# Designing a minibinder against KaiA

The target is the circadian clock oscillator protein KaiA, from Cyanophyceae.

Target sequence: MDYEHPLTQKLKERLGYLGVYYKRNSQLFFRNLSDTEKQKLLEILKFKYREILLNYFANKHYLNQKIDEFTDTLFFTDIAISQVVEIHMELMDEFAKQLKIEGRNDEILLDYRLTLIDVMAHLCEMYRRSIPNESDIL

Starting binder sequence: GDEEFEKFVKIYRKLLKYFGVDPYSEEVEKRLEIARKQYDKIKNEDNKFNLGFLIIFKQLLKIILKN

Computed backbone of the complex, before any changes:
Amino acid sequence: MDYEHPLTQKLKERLGYLGVYYKRNSQLFFRNLSDTEKQKLLEILKFKYREILLNYFANKHYLNQKIDEFTDTLFFTDIAISQVVEIHMELMDEFAKQLKIEGRNDEILLDYRLTLIDVMAHLCEMYRRSIPNESDIL
Amino acid sequence: GDEEFEKFVKIYRKLLKYFGVDPYSEEVEKRLEIARKQYDKIKNEDNKFNLGFLIIFKQLLKIILKN
């Protein structure tokens, strides 16, 4: 079920007409947050990403919405890619330990590389749309 | 400048290793040179972080899809 919130649809349409897809508030950027706020945001991001991973091999009714919400959070906080990669690796380590306890091989964890690519691709598209004069350098 | 791009290089090599690709092969070094040249063409400093991410990700995909 690919329901998108109506306000989000209205914002995308309006910003598309202005030729600048997204405008960000630098006060919300990760690098400008207090240490407490940074830690809270990282906890939220780890929770959201875990939800995406757990749903990647189940019913996909809300997967695209979860990915969109996660990438929106990443984009509007301007968090470094390294933080996203670290969250991914941390969760892969946790999943590998659980699989070992259950006596299962960890071959299924290779599929999660696709989840990382999917998230990064969505994020890249958001950045490409936010840079109207230099996006063709790529 | 140079400090910012090196951060992207570290991420790039880490991801290559994760995808089972030699992070220091001749092809990787050629791709990094291309990425550096594209990064240096960015005129607006406010865009360098965002476009740096795009540049590195596209070079990563090109290597992963080839291997």

All structures and outcomes here are computed predictions, untested by experiment.

## 1. Candidate Tyr18Met, Phe19Arg, Phe57Ile, Leu60Met

Against the baseline, meaning the best design so far, this candidate is predicted to be strongly detrimental. In the starting binder, Tyr18 hydrogen-bonds to target His88 and packs against Met89, Arg113 and Leu116. Binder Phe19 touches target Arg113 and Ile117, Phe57 covers Met120, Ala121 and Cys124, and Leu60 only grazes Met120.

The candidate cannot be placed reliably on the target. Removing three aromatic rings and putting a positive charge near target Arg113 are plausible causes, but cannot be separated. The baseline stays.

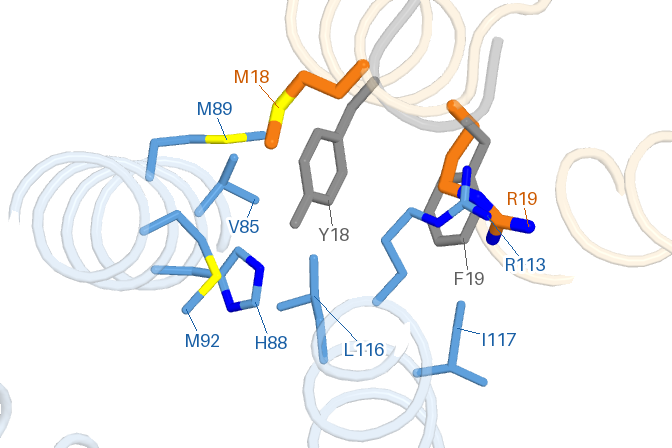
Tyr18Met and Phe19Arg, overlaid on the earlier pose near target His88, Met89, Arg113 and Ile117, with old side chains gray, new ones orange and target residues blue. Only one of the repeated predictions is pictured each time, with dashes for its possible hydrogen bonds; the discussion ignores those that don't recur across predictions.

## 2. Candidate Ile42Asp, Leu54Phe

When introduced into the binder, these substitutions are predicted to impair binding severely. Binder Leu54, on helix 3, lies against target Cys124, Tyr127, Arg128 and Leu138, while Ile42, in a loop, brushes Glu134 and Ile137. Again no dependable pose emerges. Phenylalanine may be too bulky for its site, or aspartate may be repelled by target Glu134. Neither is kept.

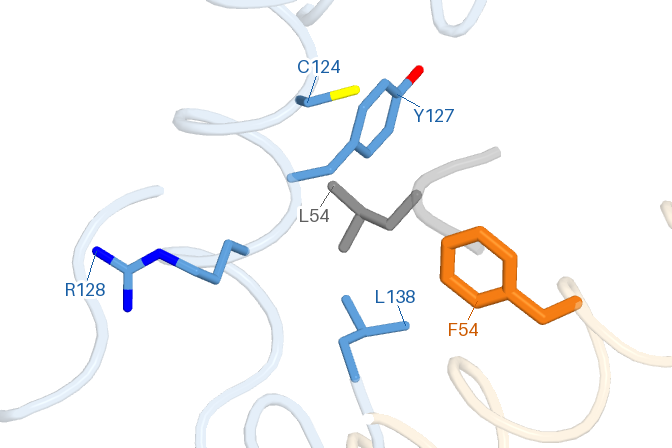
Leu54Phe, overlaid on the earlier pose beside target Cys124, Tyr127, Arg128 and Leu138.

## 3. Candidate Val28Ala, Phe49Arg

The predicted effect of this pair on binding is favorable. Binder Phe49, on helix 3, rests on target Ala80. Arginine instead forms a salt bridge with target Asp78, although it also approaches the like charges of Arg24 and Arg31. Binder Phe53 gains contact with target Met120, and position 28 makes no steady contact either way.

A polar side chain may suit these charged surroundings better than a hydrophobic ring. Both substitutions enter the baseline.

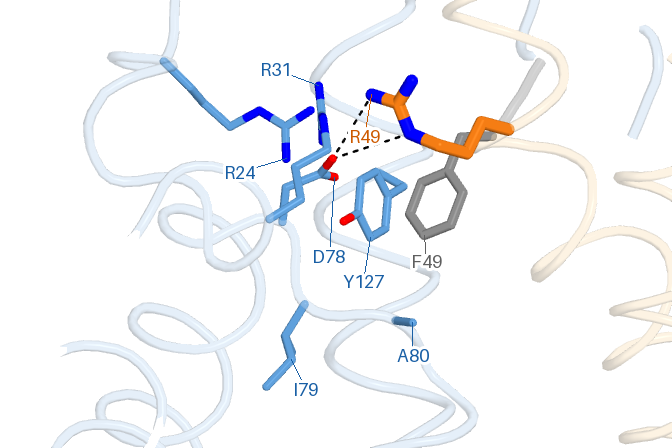
Phe49Arg with target Arg24, Arg31, Asp78 and Ala80.

## 4. Candidate Ile42Phe, Arg49Tyr, Leu51Phe, Phe53Tyr

For this variant, the computed verdict is strongly detrimental. Binder Phe42 packs on target Ile137, and Phe51 reaches Tyr127, Ile131 and Leu138. However, binder Tyr49 gives up the salt bridge to target Asp78. Binder Tyr53 hydrogen-bonds to target Ser82 and keeps Ile81, but leaves Met120 and Cys124.

The new hydroxyl may draw ring 53 away from its hydrophobic partners, though any of the substitutions could contribute. The baseline is unchanged.

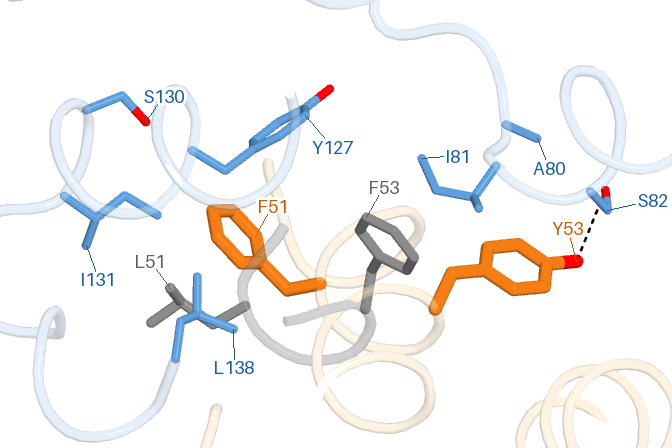
Phe53Tyr and Leu51Phe with target Ile81, Ser82, Tyr127, Ile131 and Leu138.

## 5. Candidate Lys43Ile, Phe53Leu

Together, these substitutions have essentially no effect on predicted binding. With isoleucine at 43, the binder loop loses its backbone hydrogen bond to target Glu134. Binder Leu53 keeps target Ile81 and Cys124 and exchanges Met120 for Leu123. This suggests that position 53 can do without a ring if it still supplies hydrophobic bulk. The baseline retains Lys43 and Phe53.

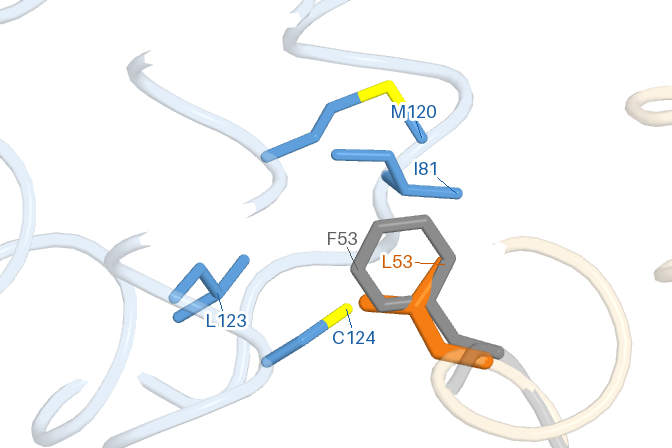
Phe53Leu with target Ile81, Met120, Leu123 and Cys124.

## 6. Candidate Ile11Val, Glu33Lys, Arg49Glu, Leu51Val

The modelled effect on binding is favorable. Binder Glu49 packs on target Ala80, giving up the Asp78 salt bridge but also ending the like-charge encounter with Arg24 and Arg31. Binder Val51 touches target Leu138, where leucine touched Ile131 and Glu134. Shortening binder residue 11 removes its contact with target Ile81 and Ser82, and position 33 has no steady target partner.

Meanwhile, binder Asn50 gains hydrogen bonds to target Asp78 and the Ile79 backbone. These also appear in candidate 4, so they do not guarantee a gain. No single substitution can be credited, and all four join the baseline.

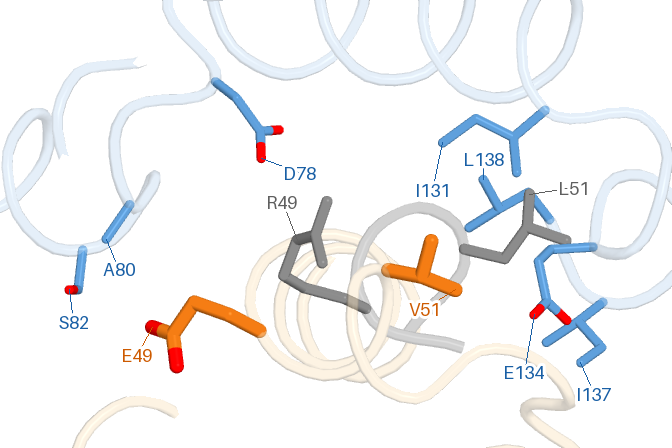
Leu51Val and Arg49Glu with target Asp78, Ala80, Ile131, Glu134 and Leu138.

## 7. Candidate Phe19Tyr, Lys41Leu, Phe53Tyr, Lys58Pro

This combination is computed to be highly detrimental. Binder Tyr19 adds a hydrogen bond to the target Arg113 backbone, and residue 41 moves from Ile137 to Leu138. Binder Tyr53 keeps target Ile81 but loses Ser82, Val85 and Met120. Binder Pro58 abandons lysine's contacts with target Cys124 and Leu138, including a hydrogen bond to the latter's backbone.

The pose shifts, and the binder loop loses its hydrogen bonds to target Glu134. Proline lacks a backbone NH and may distort helix 3, although Tyr53 is again a suspect. Nothing carries forward.

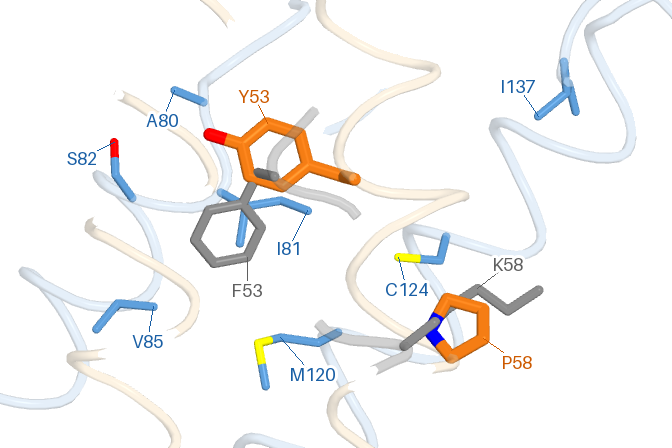
Phe53Tyr and Lys58Pro with target Ile81, Ser82, Val85, Met120 and Cys124.

## 8. Candidate Leu16Ala, Asn47Leu

When introduced into the binder, this pair improves predicted binding. On helix 3, binder Asn47 packs against target Ile131, whereas leucine reaches both Ile131 and Tyr127. A nonpolar side chain plausibly suits these neighbors better than an amide does.

Position 16 makes no steady target contact, but an indirect contribution is possible, since Phe19 on the same helix gains target Leu116. The baseline takes both substitutions.

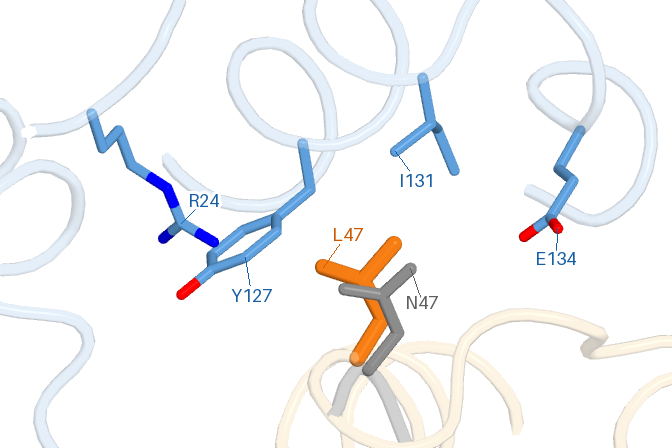
Asn47Leu with target Arg24, Tyr127, Ile131 and Glu134.

## 9. Candidate Gln38Phe, Lys41Phe

The expected effect on binding is negligible. Both positions lie on binder helix 2. Phe38 packs against target Ile137, which glutamine only skims, while Phe41 loses the contact that lysine makes with that same residue. One contact seems simply to replace another, and the baseline stands.

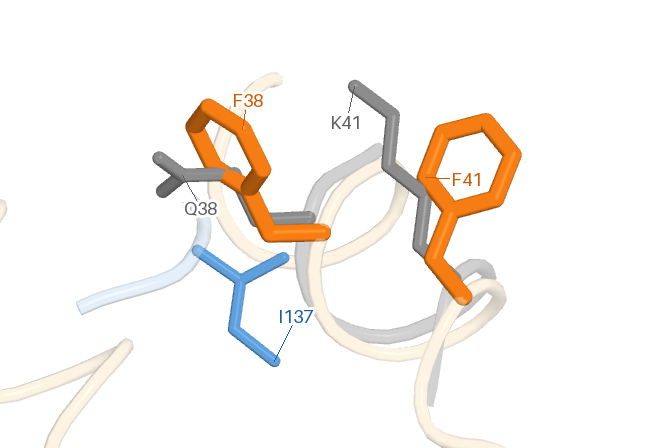
Gln38Phe and Lys41Phe with target Ile137.

## 10. Candidate Phe19Asp, Asn50Ile

The computed verdict on this variant is strongly detrimental. In the baseline, binder Asn50 hydrogen-bonds to target Asp78 and Tyr127 and to the backbone of Ile79 and Ile81. Binder Phe19 packs against target Arg113, Leu116 and Ile117.

The candidate has no reliable pose. Isoleucine's side chain cannot make asparagine's hydrogen bonds, and aspartate puts a charge on a largely hydrophobic patch. Either could account for the result, and both are discarded.

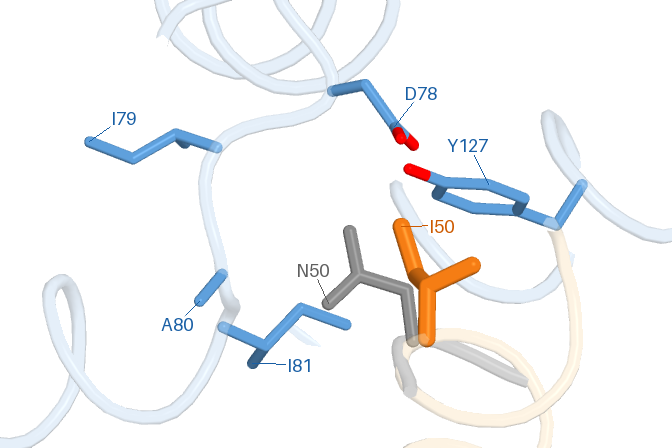
Asn50Ile, overlaid on the earlier pose beside target Asp78, Ile79, Ile81 and Tyr127.

## 11. Candidate Glu6Asp, Asp40Glu, Glu49Asp, Val51Leu

These substitutions leave predicted binding about the same. Binder positions 6 and 40 have no steady target contacts, and Asp49 loses glutamate's faint touch on target Ala80 and Ser82. Binder Leu51 adds target Tyr127 and Ile131 to its Leu138 contact, but binder Leu47 loses Ile131 and Phe53 loses Met120. The gains and losses may cancel. The baseline keeps its residues.

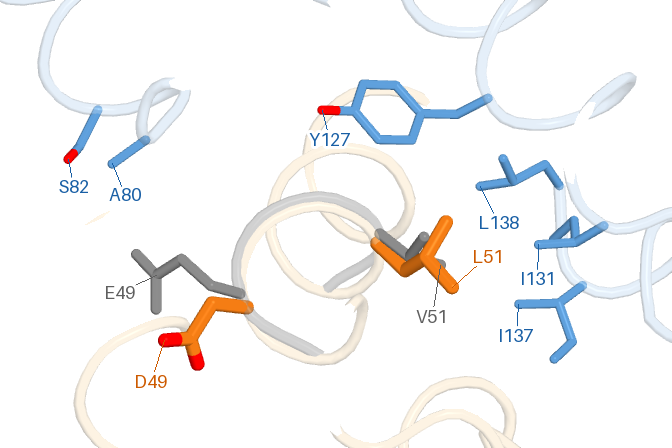
Val51Leu and Glu49Asp with target Ala80, Ser82, Tyr127, Ile131 and Leu138.

## 12. Candidate Lys43Glu, Asp46Glu

The modelled effect on binding is neutral. Binder residue 43 keeps its hydrogen bond to target Glu134 despite now placing a like charge nearby, presumably because the bond uses the binder's backbone. Binder residue 46 remains in only marginal contact with target Arg31 and Asp78. Neither substitution is adopted.

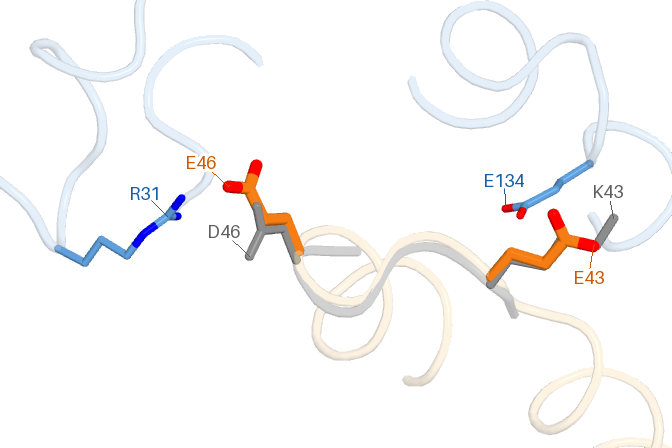
Lys43Glu and Asp46Glu with target Arg31 and Glu134.

## 13. Candidate Tyr18Phe, Phe53Met

The prediction for this pair is strongly detrimental. Binder Phe18 preserves the packing on target His88, Met89 and Arg113, but lacks the hydroxyl that bonds to His88. Binder Met53 holds only target Ile81, releasing Ser82, Val85 and Met120, and binder Phe19 loses target Leu116.

Both the missing hydrogen bond and the thinner packing could matter, and this candidate cannot distinguish them. The baseline remains.

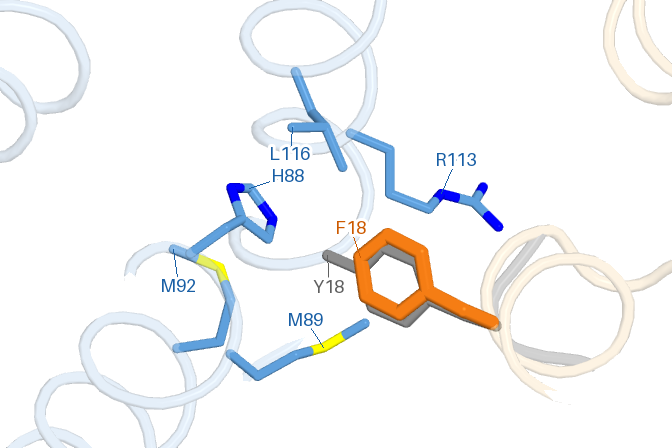
Tyr18Phe with target His88, Met89, Arg113 and Leu116.

## 14. Candidate Phe53Ser, Phe57Met

When made together, these substitutions are expected to weaken binding greatly. Binder Ser53 reaches only target Ile81, and binder Met57 keeps target Met120 but loses Ile117. The original rings, one helical turn apart, cover a hydrophobic stretch of the target that a small polar residue and a flexible one probably cannot fill. Both phenylalanines stay.

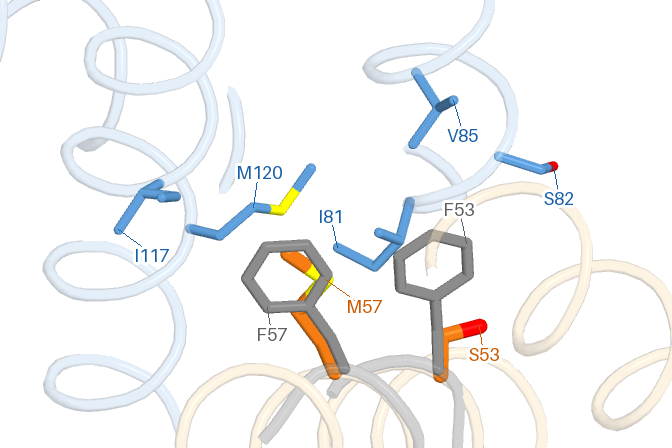
Phe53Ser and Phe57Met with target Ile81, Val85, Ile117 and Met120.

## 15. Candidate Lys43Glu, Val51Ala

The predicted effect on binding is unfavorable. Binder Glu43 retains the backbone hydrogen bond to target Glu134. Binder Ala51 scarcely reaches target Leu138, against which valine packs, and binder Lys41 loses target Ile137.

Because Lys43Glu is tolerated in candidate 12, Val51Ala is the likelier cause: a methyl group appears too small here. The baseline is retained.

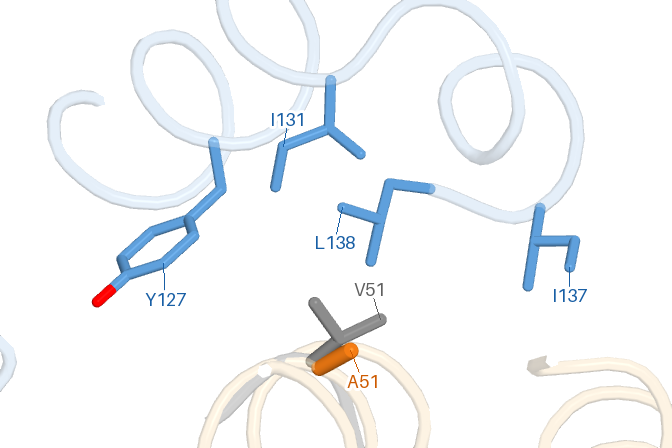
Val51Ala with target Tyr127, Ile131, Ile137 and Leu138.

## 16. Candidate Gly20Gln, Leu54Trp

The computed verdict is strongly detrimental. Binder Gln20 gains a hydrogen bond to target Arg113. Binder Trp54 keeps leucine's contacts with target Ile81, Cys124 and Tyr127 and adds Met120, Leu123 and Leu138, while binder Lys41 loses target Ile137 and Phe53 loses Ser82.

The added contacts do not explain the outcome. Tryptophan may crowd the site, as phenylalanine may in candidate 2, or the binder loop may need glycine's flexibility. Neither substitution is kept.

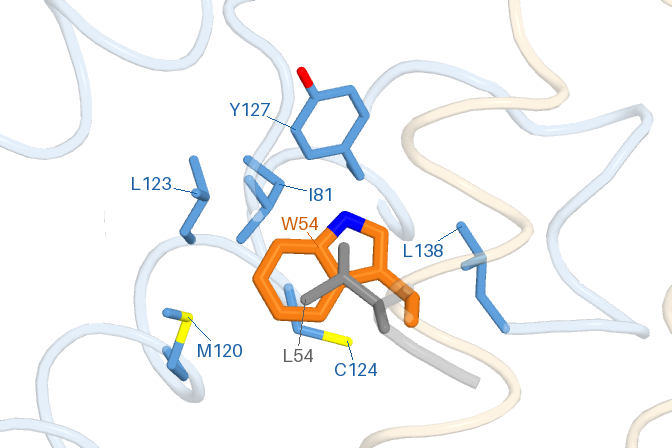
Leu54Trp with target Ile81, Met120, Leu123, Cys124, Tyr127 and Leu138.

## The resulting design and what KaiA asks of a binder

The best design is candidate 8, which carries Ile11Val, Leu16Ala, Val28Ala, Glu33Lys, Asn47Leu, Phe49Glu and Leu51Val. It is predicted to bind far better than the starting design, with a confidently modelled interface.

Final binder sequence: GDEEFEKFVKVYRKLAKYFGVDPYSEEAEKRLKIARKQYDKIKNEDLKENVGFLIIFKQLLKIILKN

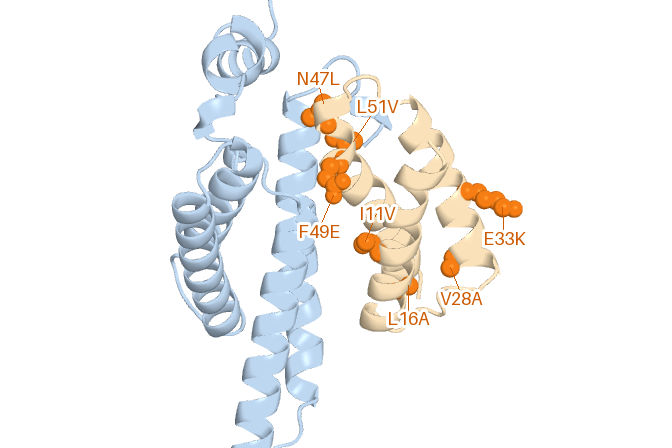
The final complex, with the target pale blue, the binder pale orange and side chains that differ from the start as orange spheres.

Since every candidate combines substitutions, preferences at single positions are inferences. On binder helix 1, the predictions favor Tyr18, whose hydroxyl bonds to target His88, and Phe19 against target Arg113, Leu116 and Ile117.

Helix 3 carries most of the interface. The predictions favor hydrophobic Phe53, Leu54, Phe57 and Leu61 along the target surface formed by Ile81, Val85, Ile117, Met120 and Cys124, with leucine tolerated at 53. They also favor binder Leu47 against target Tyr127 and Ile131, and valine or leucine at 51 against target Leu138. Polar groups belong at binder Asn50, which bonds to the target's Asp78 loop and Tyr127, and at Lys58, which bonds to the Leu138 backbone. Binder position 49 accepts either charge, and 43 tolerates varied side chains.

The predictions argue against charge at binder position 19, aromatic bulk at 54, tyrosine or serine at 53, alanine at 51 and proline in helix 3, and against losing the hydrogen-bonding groups of Tyr18 and Asn50.